Designing a minibinder against a DUF2247 family protein

The target is a DUF2247 family protein from the Bacillus subtilis group.

Target sequence: MNILRVEENSFYAIEKRKWRYVILLEVKSKYSDHGIELLSKLAEVYADMNYPEDMAGFIHYHPFNNGCNSHLHSYEKNINRLCNLFQDFLVRKKQNIQNGLPL

Starting binder sequence: SEEISEEEAEFLVKILKRLLEFKGEPGVIAFFVRYGKNPDQKEIVTKIVEEIADDIKNKNYPKAKEKIKKAFKVFEEIRKN

Predicted structure:
């Protein structure tokens, strides 16, 4: 337990997570409309960050539907849900900073 | 005296490439100069980031990787002192 916490608190680990947070704030700022474009950029960052577990819950893997419209409303509801999960994630990270907790 | 590994350095190059795409070079420099505690350190950090950004722009990733290893040592030394 203590050894894992020391490794998680290495300078490399701490700064890497700070850089991720800055990237995610910029993605939110530039793609502020909720939608598939935001989720697409988040999937790119997720892959670049080597698939961190704490981001997996809001990643959209297949934004393209080939010719089927029967589920358009549920598709749009799912996109909105994932975008809201991303916003909640950033709120939690901001709270972690304010409380001296790891990002 | 633990340097970041080659794999960690490659990872940081990918992260920095993404930072540059989203913030632009002036925005990335503004973020990184905060590592410096005085004007001399801020100038050192600015030059380092400019050189790495140039390598990334020109797709010279092996050079960017070697520079980010050195940069990370500088950032850590500044923090310790």

Every structure and binding outcome described here is a computational prediction, not a measurement.

Q: The first trial makes Phe11Thr in the binder's first helix, where the phenylalanine rests against target Lys16, Met49 and Asn50. What happens?

A: The modelled interface deteriorates sharply, and the binder has no reliable placement on the target. This particular sequence may depend on the ring, but there are no dependable contacts to confirm that. The starting design remains the running best.

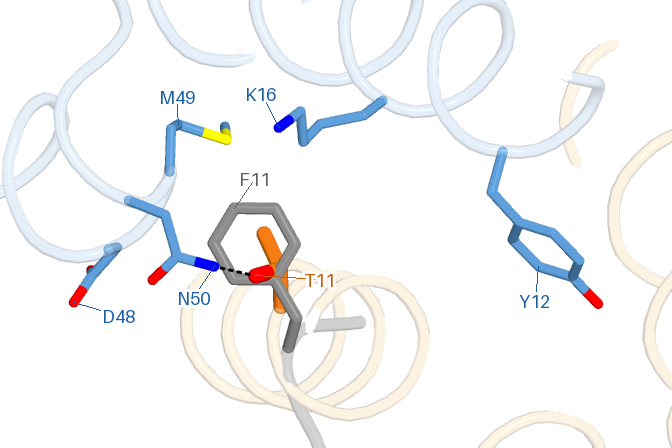
Binder Phe11Thr, with the old side chain gray, the new one orange, and target residues including Lys16, Met49 and Asn50 blue. The close-ups each come from a single predicted structure, whose polar contacts are dashed; the text goes by what most predictions agree on, which may be fewer bonds.

Q: In the same helix, binder Lys14 touches target Asp48, and binder Ile15 meets target Lys16, Trp19 and Met49. What do Lys14Arg and Ile15Met do together?

A: They are expected to enhance affinity, and both enter the running best. Arg14 hydrogen-bonds to the backbone of target Asp48, while Met15 keeps the old contacts and also reaches target Arg20 and Ile23. Arginine's hydrogen-bond donors and methionine's flexible reach could each help, so neither gets sole credit.

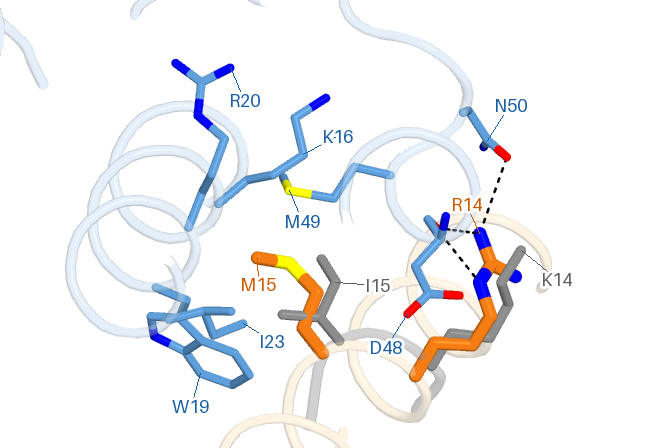
Lys14Arg and Ile15Met near target Trp19, Arg20, Ile23 and Asp48.

Q: Binder Phe22, also in the first helix, lies against target Ile23, Glu26, Val27, Lys30 and Lys41. How does Phe22Leu fare?

A: The modelled interface improves, and Leu22 is carried forward. It still meets target Ile23, Glu26 and Val27 and keeps a backbone hydrogen bond to Lys30, but no longer nestles against either lysine. Binder Arg18 gains contact with target Val45. A smaller aliphatic side chain may let the helix settle more comfortably.

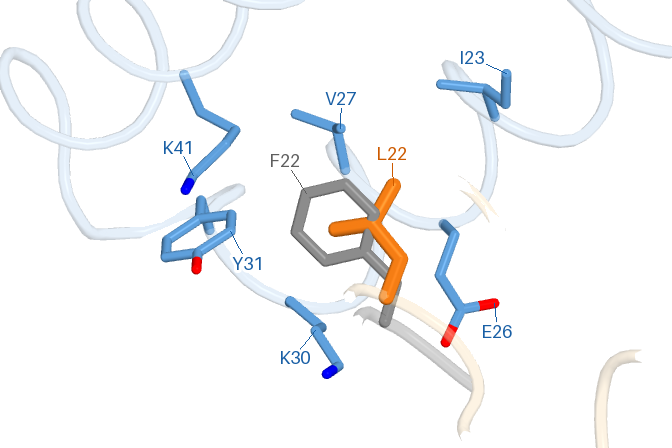
Phe22Leu beside target Ile23, Glu26, Val27, Lys30 and Lys41.

Q: Early in the first helix, binder Glu8 leans on target Tyr12. What is the effect of Glu8Gln?

A: Predicted affinity is about the same, so Glu8 stays. Glutamine touches the same tyrosine, suggesting that shape matters more than charge here.

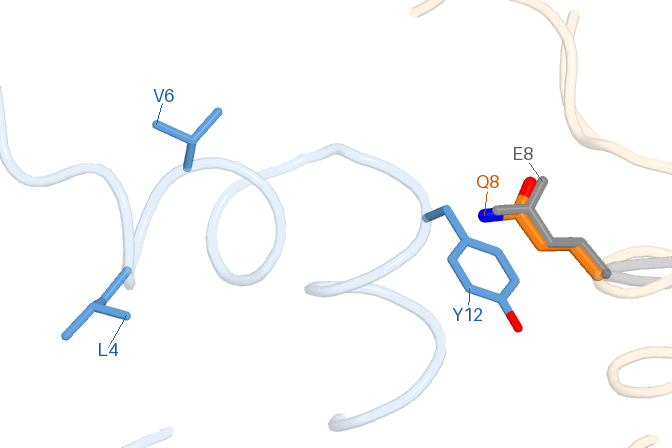
Glu8Gln beside target Tyr12.

Q: Binder Glu2, in the opening loop, has no lasting target contact, while binder Arg79, in the fourth helix, touches target Phe11. What follows from Glu2Asn with Arg79Trp?

A: The pair is expected to reduce affinity and is dropped. Asn2 stays clear of the target, while Trp79 moves to target Glu15 and Lys18. The binder shifts, and its Met15 loses target Lys16 and Arg20. The bulky indole may drive that shift, although it is not tested alone.

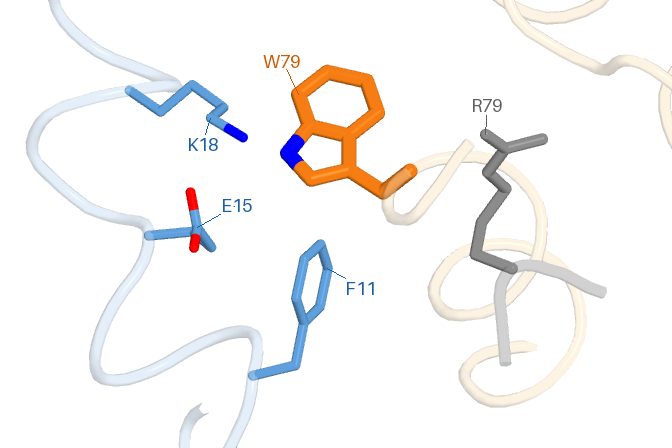
Arg79Trp near target Phe11, Glu15 and Lys18, with the old binder superimposed on the new pose.

Q: Binder Ile29, in the second helix, makes no consistent contact with the target. What does Ile29Val do?

A: The modelled interface scores much as before, and the mutation is not kept. Valine also stays off the target, which probably explains why removing a methyl group matters little.

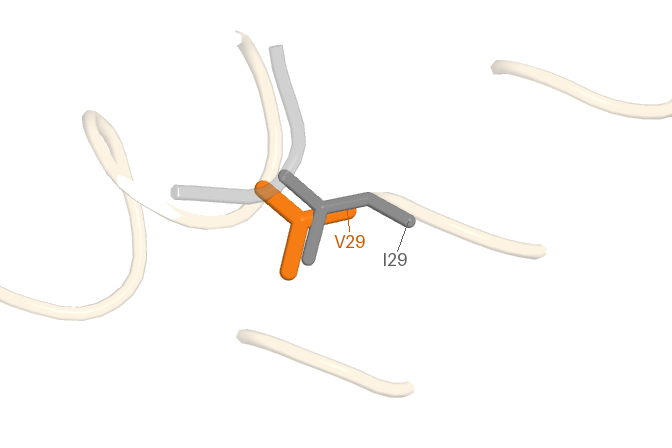
Ile29Val, with no target residue near enough to draw.

Q: Binder Glu2 is off the interface, whereas binder Met15 spans target Lys16, Trp19, Arg20, Ile23 and Met49. How do Glu2Tyr and Met15Asp fare?

A: The modelled interface deteriorates, and neither is retained. Tyr2 reaches target Tyr12. Asp15 forms a salt bridge with target Lys16 but loses Arg20 and Ile23. A short, charged side chain among largely hydrophobic neighbours is the likely cost, though the tyrosine could contribute.

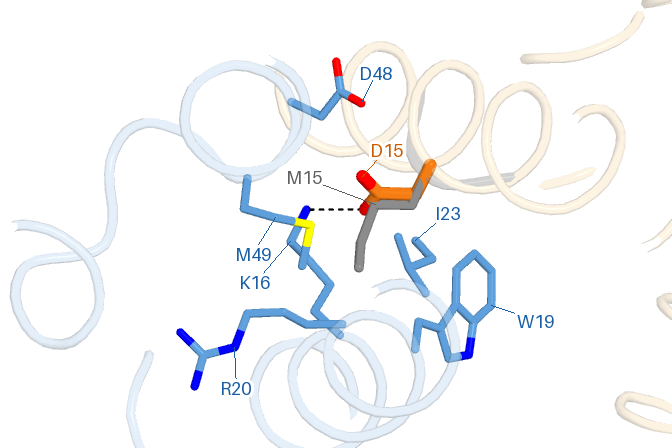
Met15Asp among target Lys16, Trp19, Arg20, Ile23 and Met49.

Q: Binder Leu12, in the first helix, contacts target Tyr12 and Trp19, and binder Glu76, in the fourth, contacts target Phe11. What about Leu12Ile with Glu76Lys?

A: This trial is expected to reduce affinity, so the running best stands. Both new residues keep their partners, but binder Ile68 loses target Trp19, binder Phe72 loses target Glu15, and binder Met15 loses target Arg20. Either isoleucine's branching near the backbone or the charge reversal might disturb the fit.

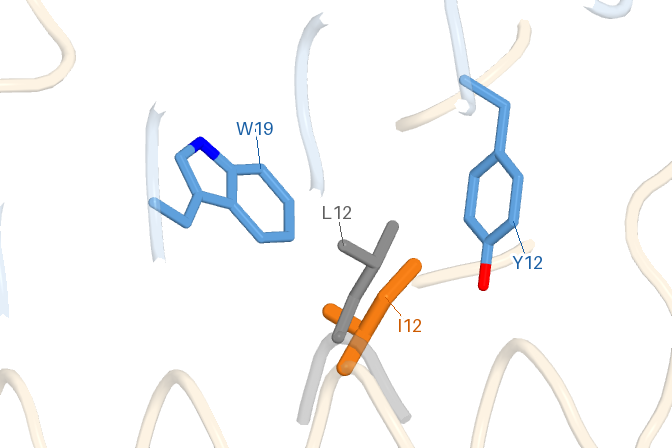
Leu12Ile against target Tyr12 and Trp19.

Q: Late in the first helix, binder Lys23 lies along target Glu26 and forms a salt bridge with it. What does Lys23Phe bring?

A: The modelled interface deteriorates, and the lysine stays. Phenylalanine touches target Val22 and Glu26 but cannot pair with the acid. The added hydrophobic contact probably fails to make up for the salt bridge.

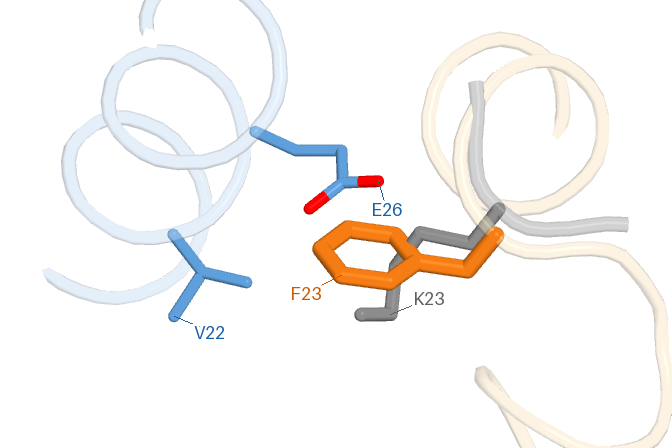
Lys23Phe beside target Val22 and Glu26.

Q: Binder Glu2 sits clear of the target, while binder Phe31, in the second helix, meets target Trp19 and Val22. What comes of Glu2Ile with Phe31Val?

A: Little change in affinity is expected, and the pair is set aside. Ile2 makes no steady contact. Val31 gives up the ring's partners but touches target Leu103, as binder Phe32 and Tyr35 now do too, which may offset the loss.

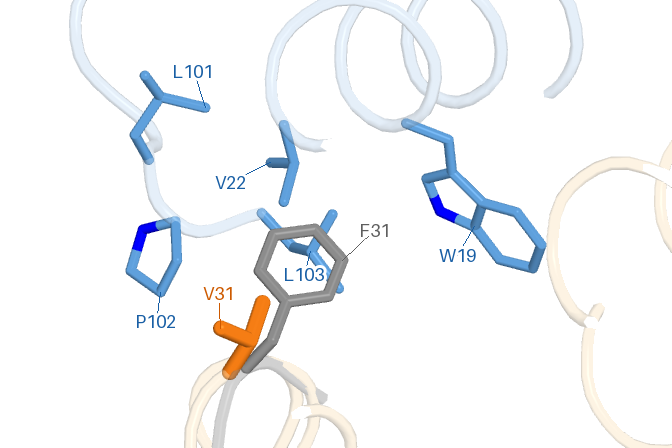
Phe31Val near target Trp19, Val22 and Leu103.

Q: In the running best, binder Phe11 rests on target Lys16 and Met49. What does Phe11Thr do in this background?

A: It is expected to enhance affinity, and Thr11 joins the running best. Threonine keeps target Met49, binder Glu7 gains a hydrogen bond to target Asn50, and binder Arg14 sits against target Asp48. The smaller residue may let these neighbours approach. The first trial gave the opposite result, so the benefit apparently depends on one or more of the mutations since adopted at binder positions 14, 15 and 22.

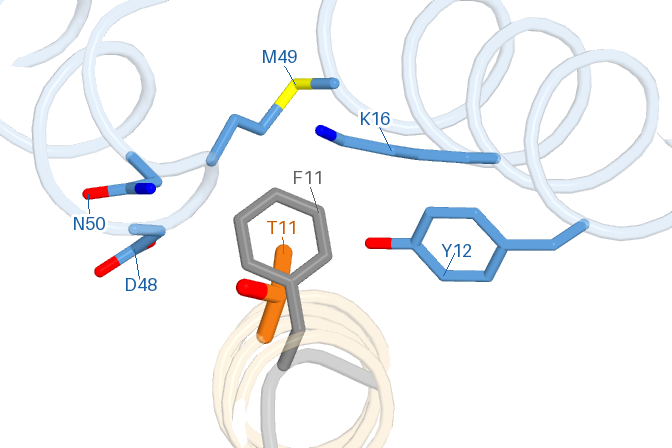
Phe11Thr near target Lys16, Asp48, Met49 and Asn50.

Q: In the first helix, binder Leu16 only grazes target Trp19, while binder Lys23 touches target Val22 and pairs with Glu26. How do Leu16Asn and Lys23Leu fare?

A: The modelled interface deteriorates severely, leaving no trustworthy bound arrangement, and both are discarded. Leucine cannot form the salt bridge, echoing Lys23Phe, and asparagine may destabilize the helix. The trial cannot separate these possibilities.

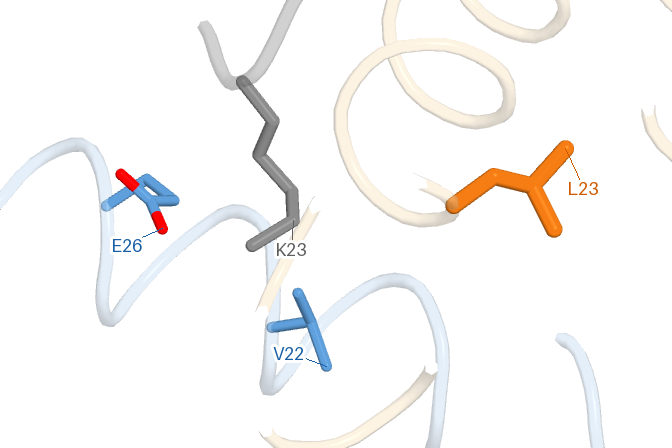
Lys23Leu near target Val22 and Glu26, with the variant superimposed on the earlier design's pose.

Q: Binder Phe75, in the fourth helix, sits against target Phe11. What is the result of Phe75Trp?

A: Predicted affinity is essentially unchanged, and Phe75 stays. Tryptophan keeps target Phe11 and also reaches Trp19. There seems to be room for a larger ring, but no clear reward.

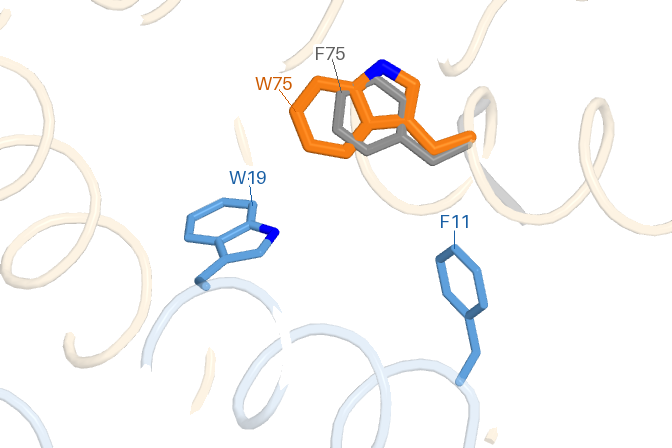
Phe75Trp beside target Phe11 and Trp19.

Q: Binder Thr11 touches target Met49, and binder Phe75 touches target Phe11. What happens with Thr11Phe and Phe75Ser?

A: Together they are expected to reduce affinity, so neither is kept. The restored ring regains target Lys16, and Ser75 still meets target Phe11. However, hydrogen bonds vanish between binder Glu7 and target Asn50, and between binder Tyr35 and target Trp19. Undoing the helpful threonine probably contributes, and serine's small surface may too.

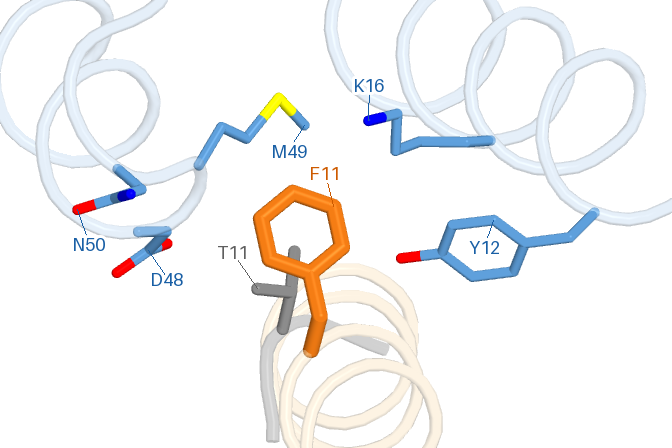
Thr11Phe near target Lys16, Met49 and Asn50.

Q: From the fourth helix, binder Phe72 contacts target Phe11, Tyr12, Glu15 and Trp19. What does Phe72Lys do?

A: The modelled interface rates about the same, and the running best is unchanged. Lysine retains only target Phe11, while binder Thr11 picks up target Tyr12 and binder Arg79 moves to target Ile14. The contacts do not readily explain why losing so much packing is tolerated.

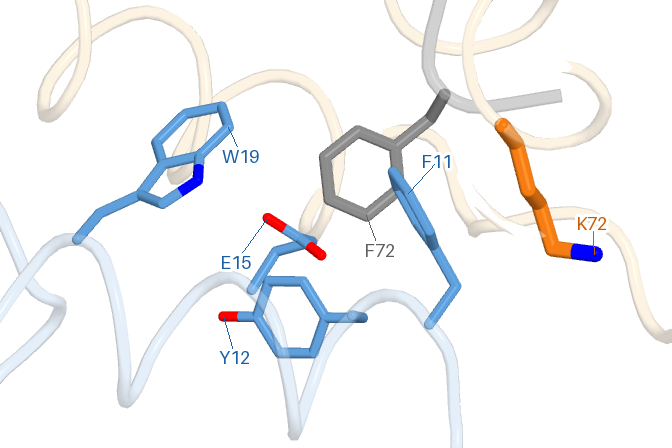
Phe72Lys among target Phe11, Tyr12, Glu15 and Trp19.

Q: Binder Arg14 lies against target Asp48 and hydrogen-bonds to its backbone. How does Arg14His compare?

A: No clear change in affinity is expected, and arginine stays. Histidine touches target Asp48 without the hydrogen bond, suggesting that the bond is dispensable here.

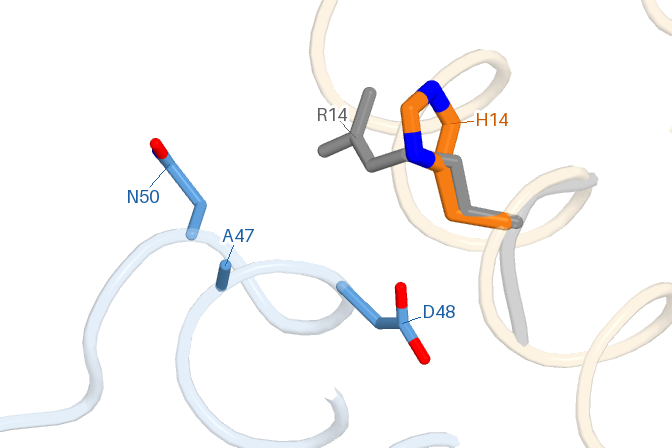
Arg14His near target Ala47, Asp48 and Asn50.

Q: Binder Leu22 now meets target Ile23, Glu26, Val27 and Lys30. What is the effect of Leu22Val?

A: The modelled interface holds level, so leucine is retained. Val22 rests only on target Glu26 and makes a backbone hydrogen bond to Lys30. Binder Glu21 gains a salt bridge with target Lys41, which may compensate, though it also nears the like-charged target Glu44.

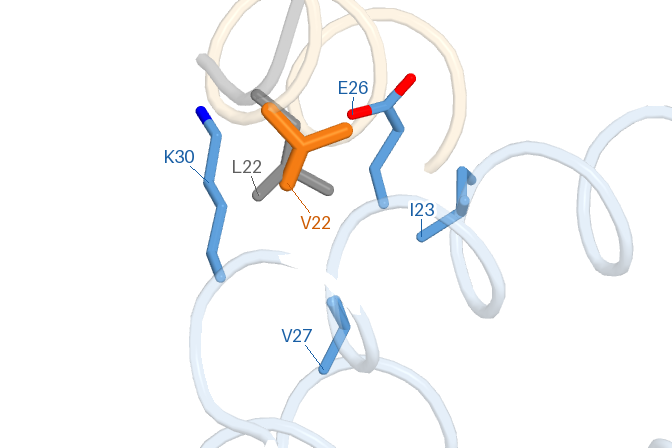
Leu22Val beside target Ile23, Glu26, Val27 and Lys30.

Q: Binder Leu16 just brushes target Trp19. What does Leu16Ile do?

A: Affinity is predicted to stay about the same, and the mutation is not adopted. Isoleucine makes fuller contact with target Trp19, and binder Glu21 pairs with target Lys41. Binder Ile68 loses the tryptophan and binder Leu19 loses target Val22, so gains and losses may cancel.

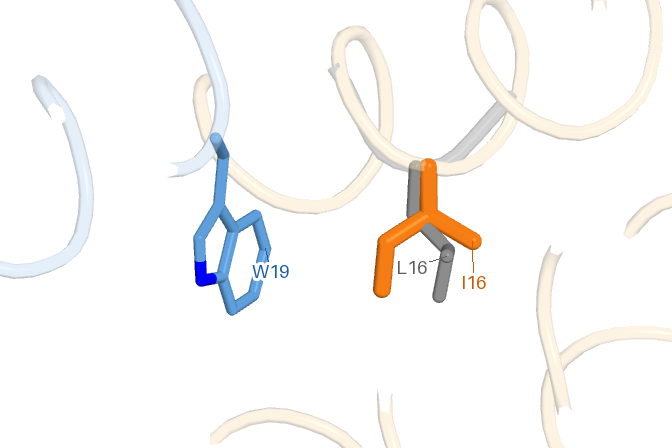
Leu16Ile beside target Trp19.

The best design overall carries Phe11Thr, Lys14Arg, Ile15Met and Phe22Leu. Its interface is modelled with confidence, and it is expected to bind far better than the starting design.

Final binder sequence: SEEISEEEAETLVRMLKRLLELKGEPGVIAFFVRYGKNPDQKEIVTKIVEEIADDIKNKNYPKAKEKIKKAFKVFEEIRKN

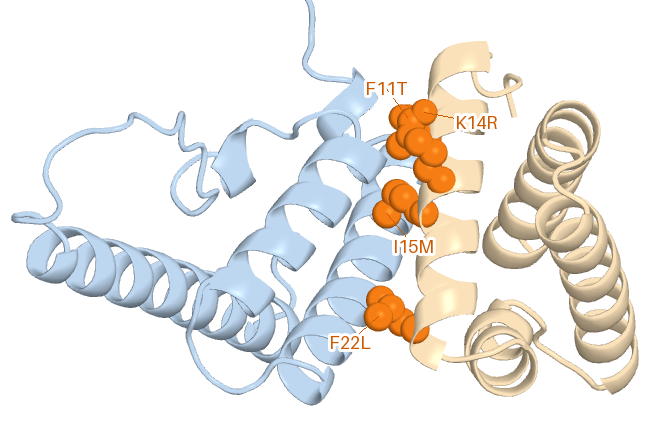
The whole final complex, with the target pale blue, the binder pale orange and the mutated side chains as orange spheres.

The predictions favor hydrophobic cover around target Trp19, supplied by binder Leu12, Met15, Phe31, Phe32, Ile68 and Phe72, with binder Tyr35 hydrogen-bonding to target Trp19 and Glu15. Binder position 15 appears to suit a long, flexible, nonpolar side chain. Position 22 suits leucine or valine over phenylalanine, and position 11 suits a small threonine once the other adopted mutations are present. The rings at 31 and 72 are individually less critical than their contacts suggest.

Around this patch, the predictions favor positive charges facing the target's acids: binder Lys23 pairs with target Glu26, and binder Arg18, never varied, pairs with target Glu44 and Asp48. They argue against a hydrophobic residue at binder position 23 and, less certainly because these came with other mutations, against aspartate at 15, asparagine at 16, serine at 75 and tryptophan at 79.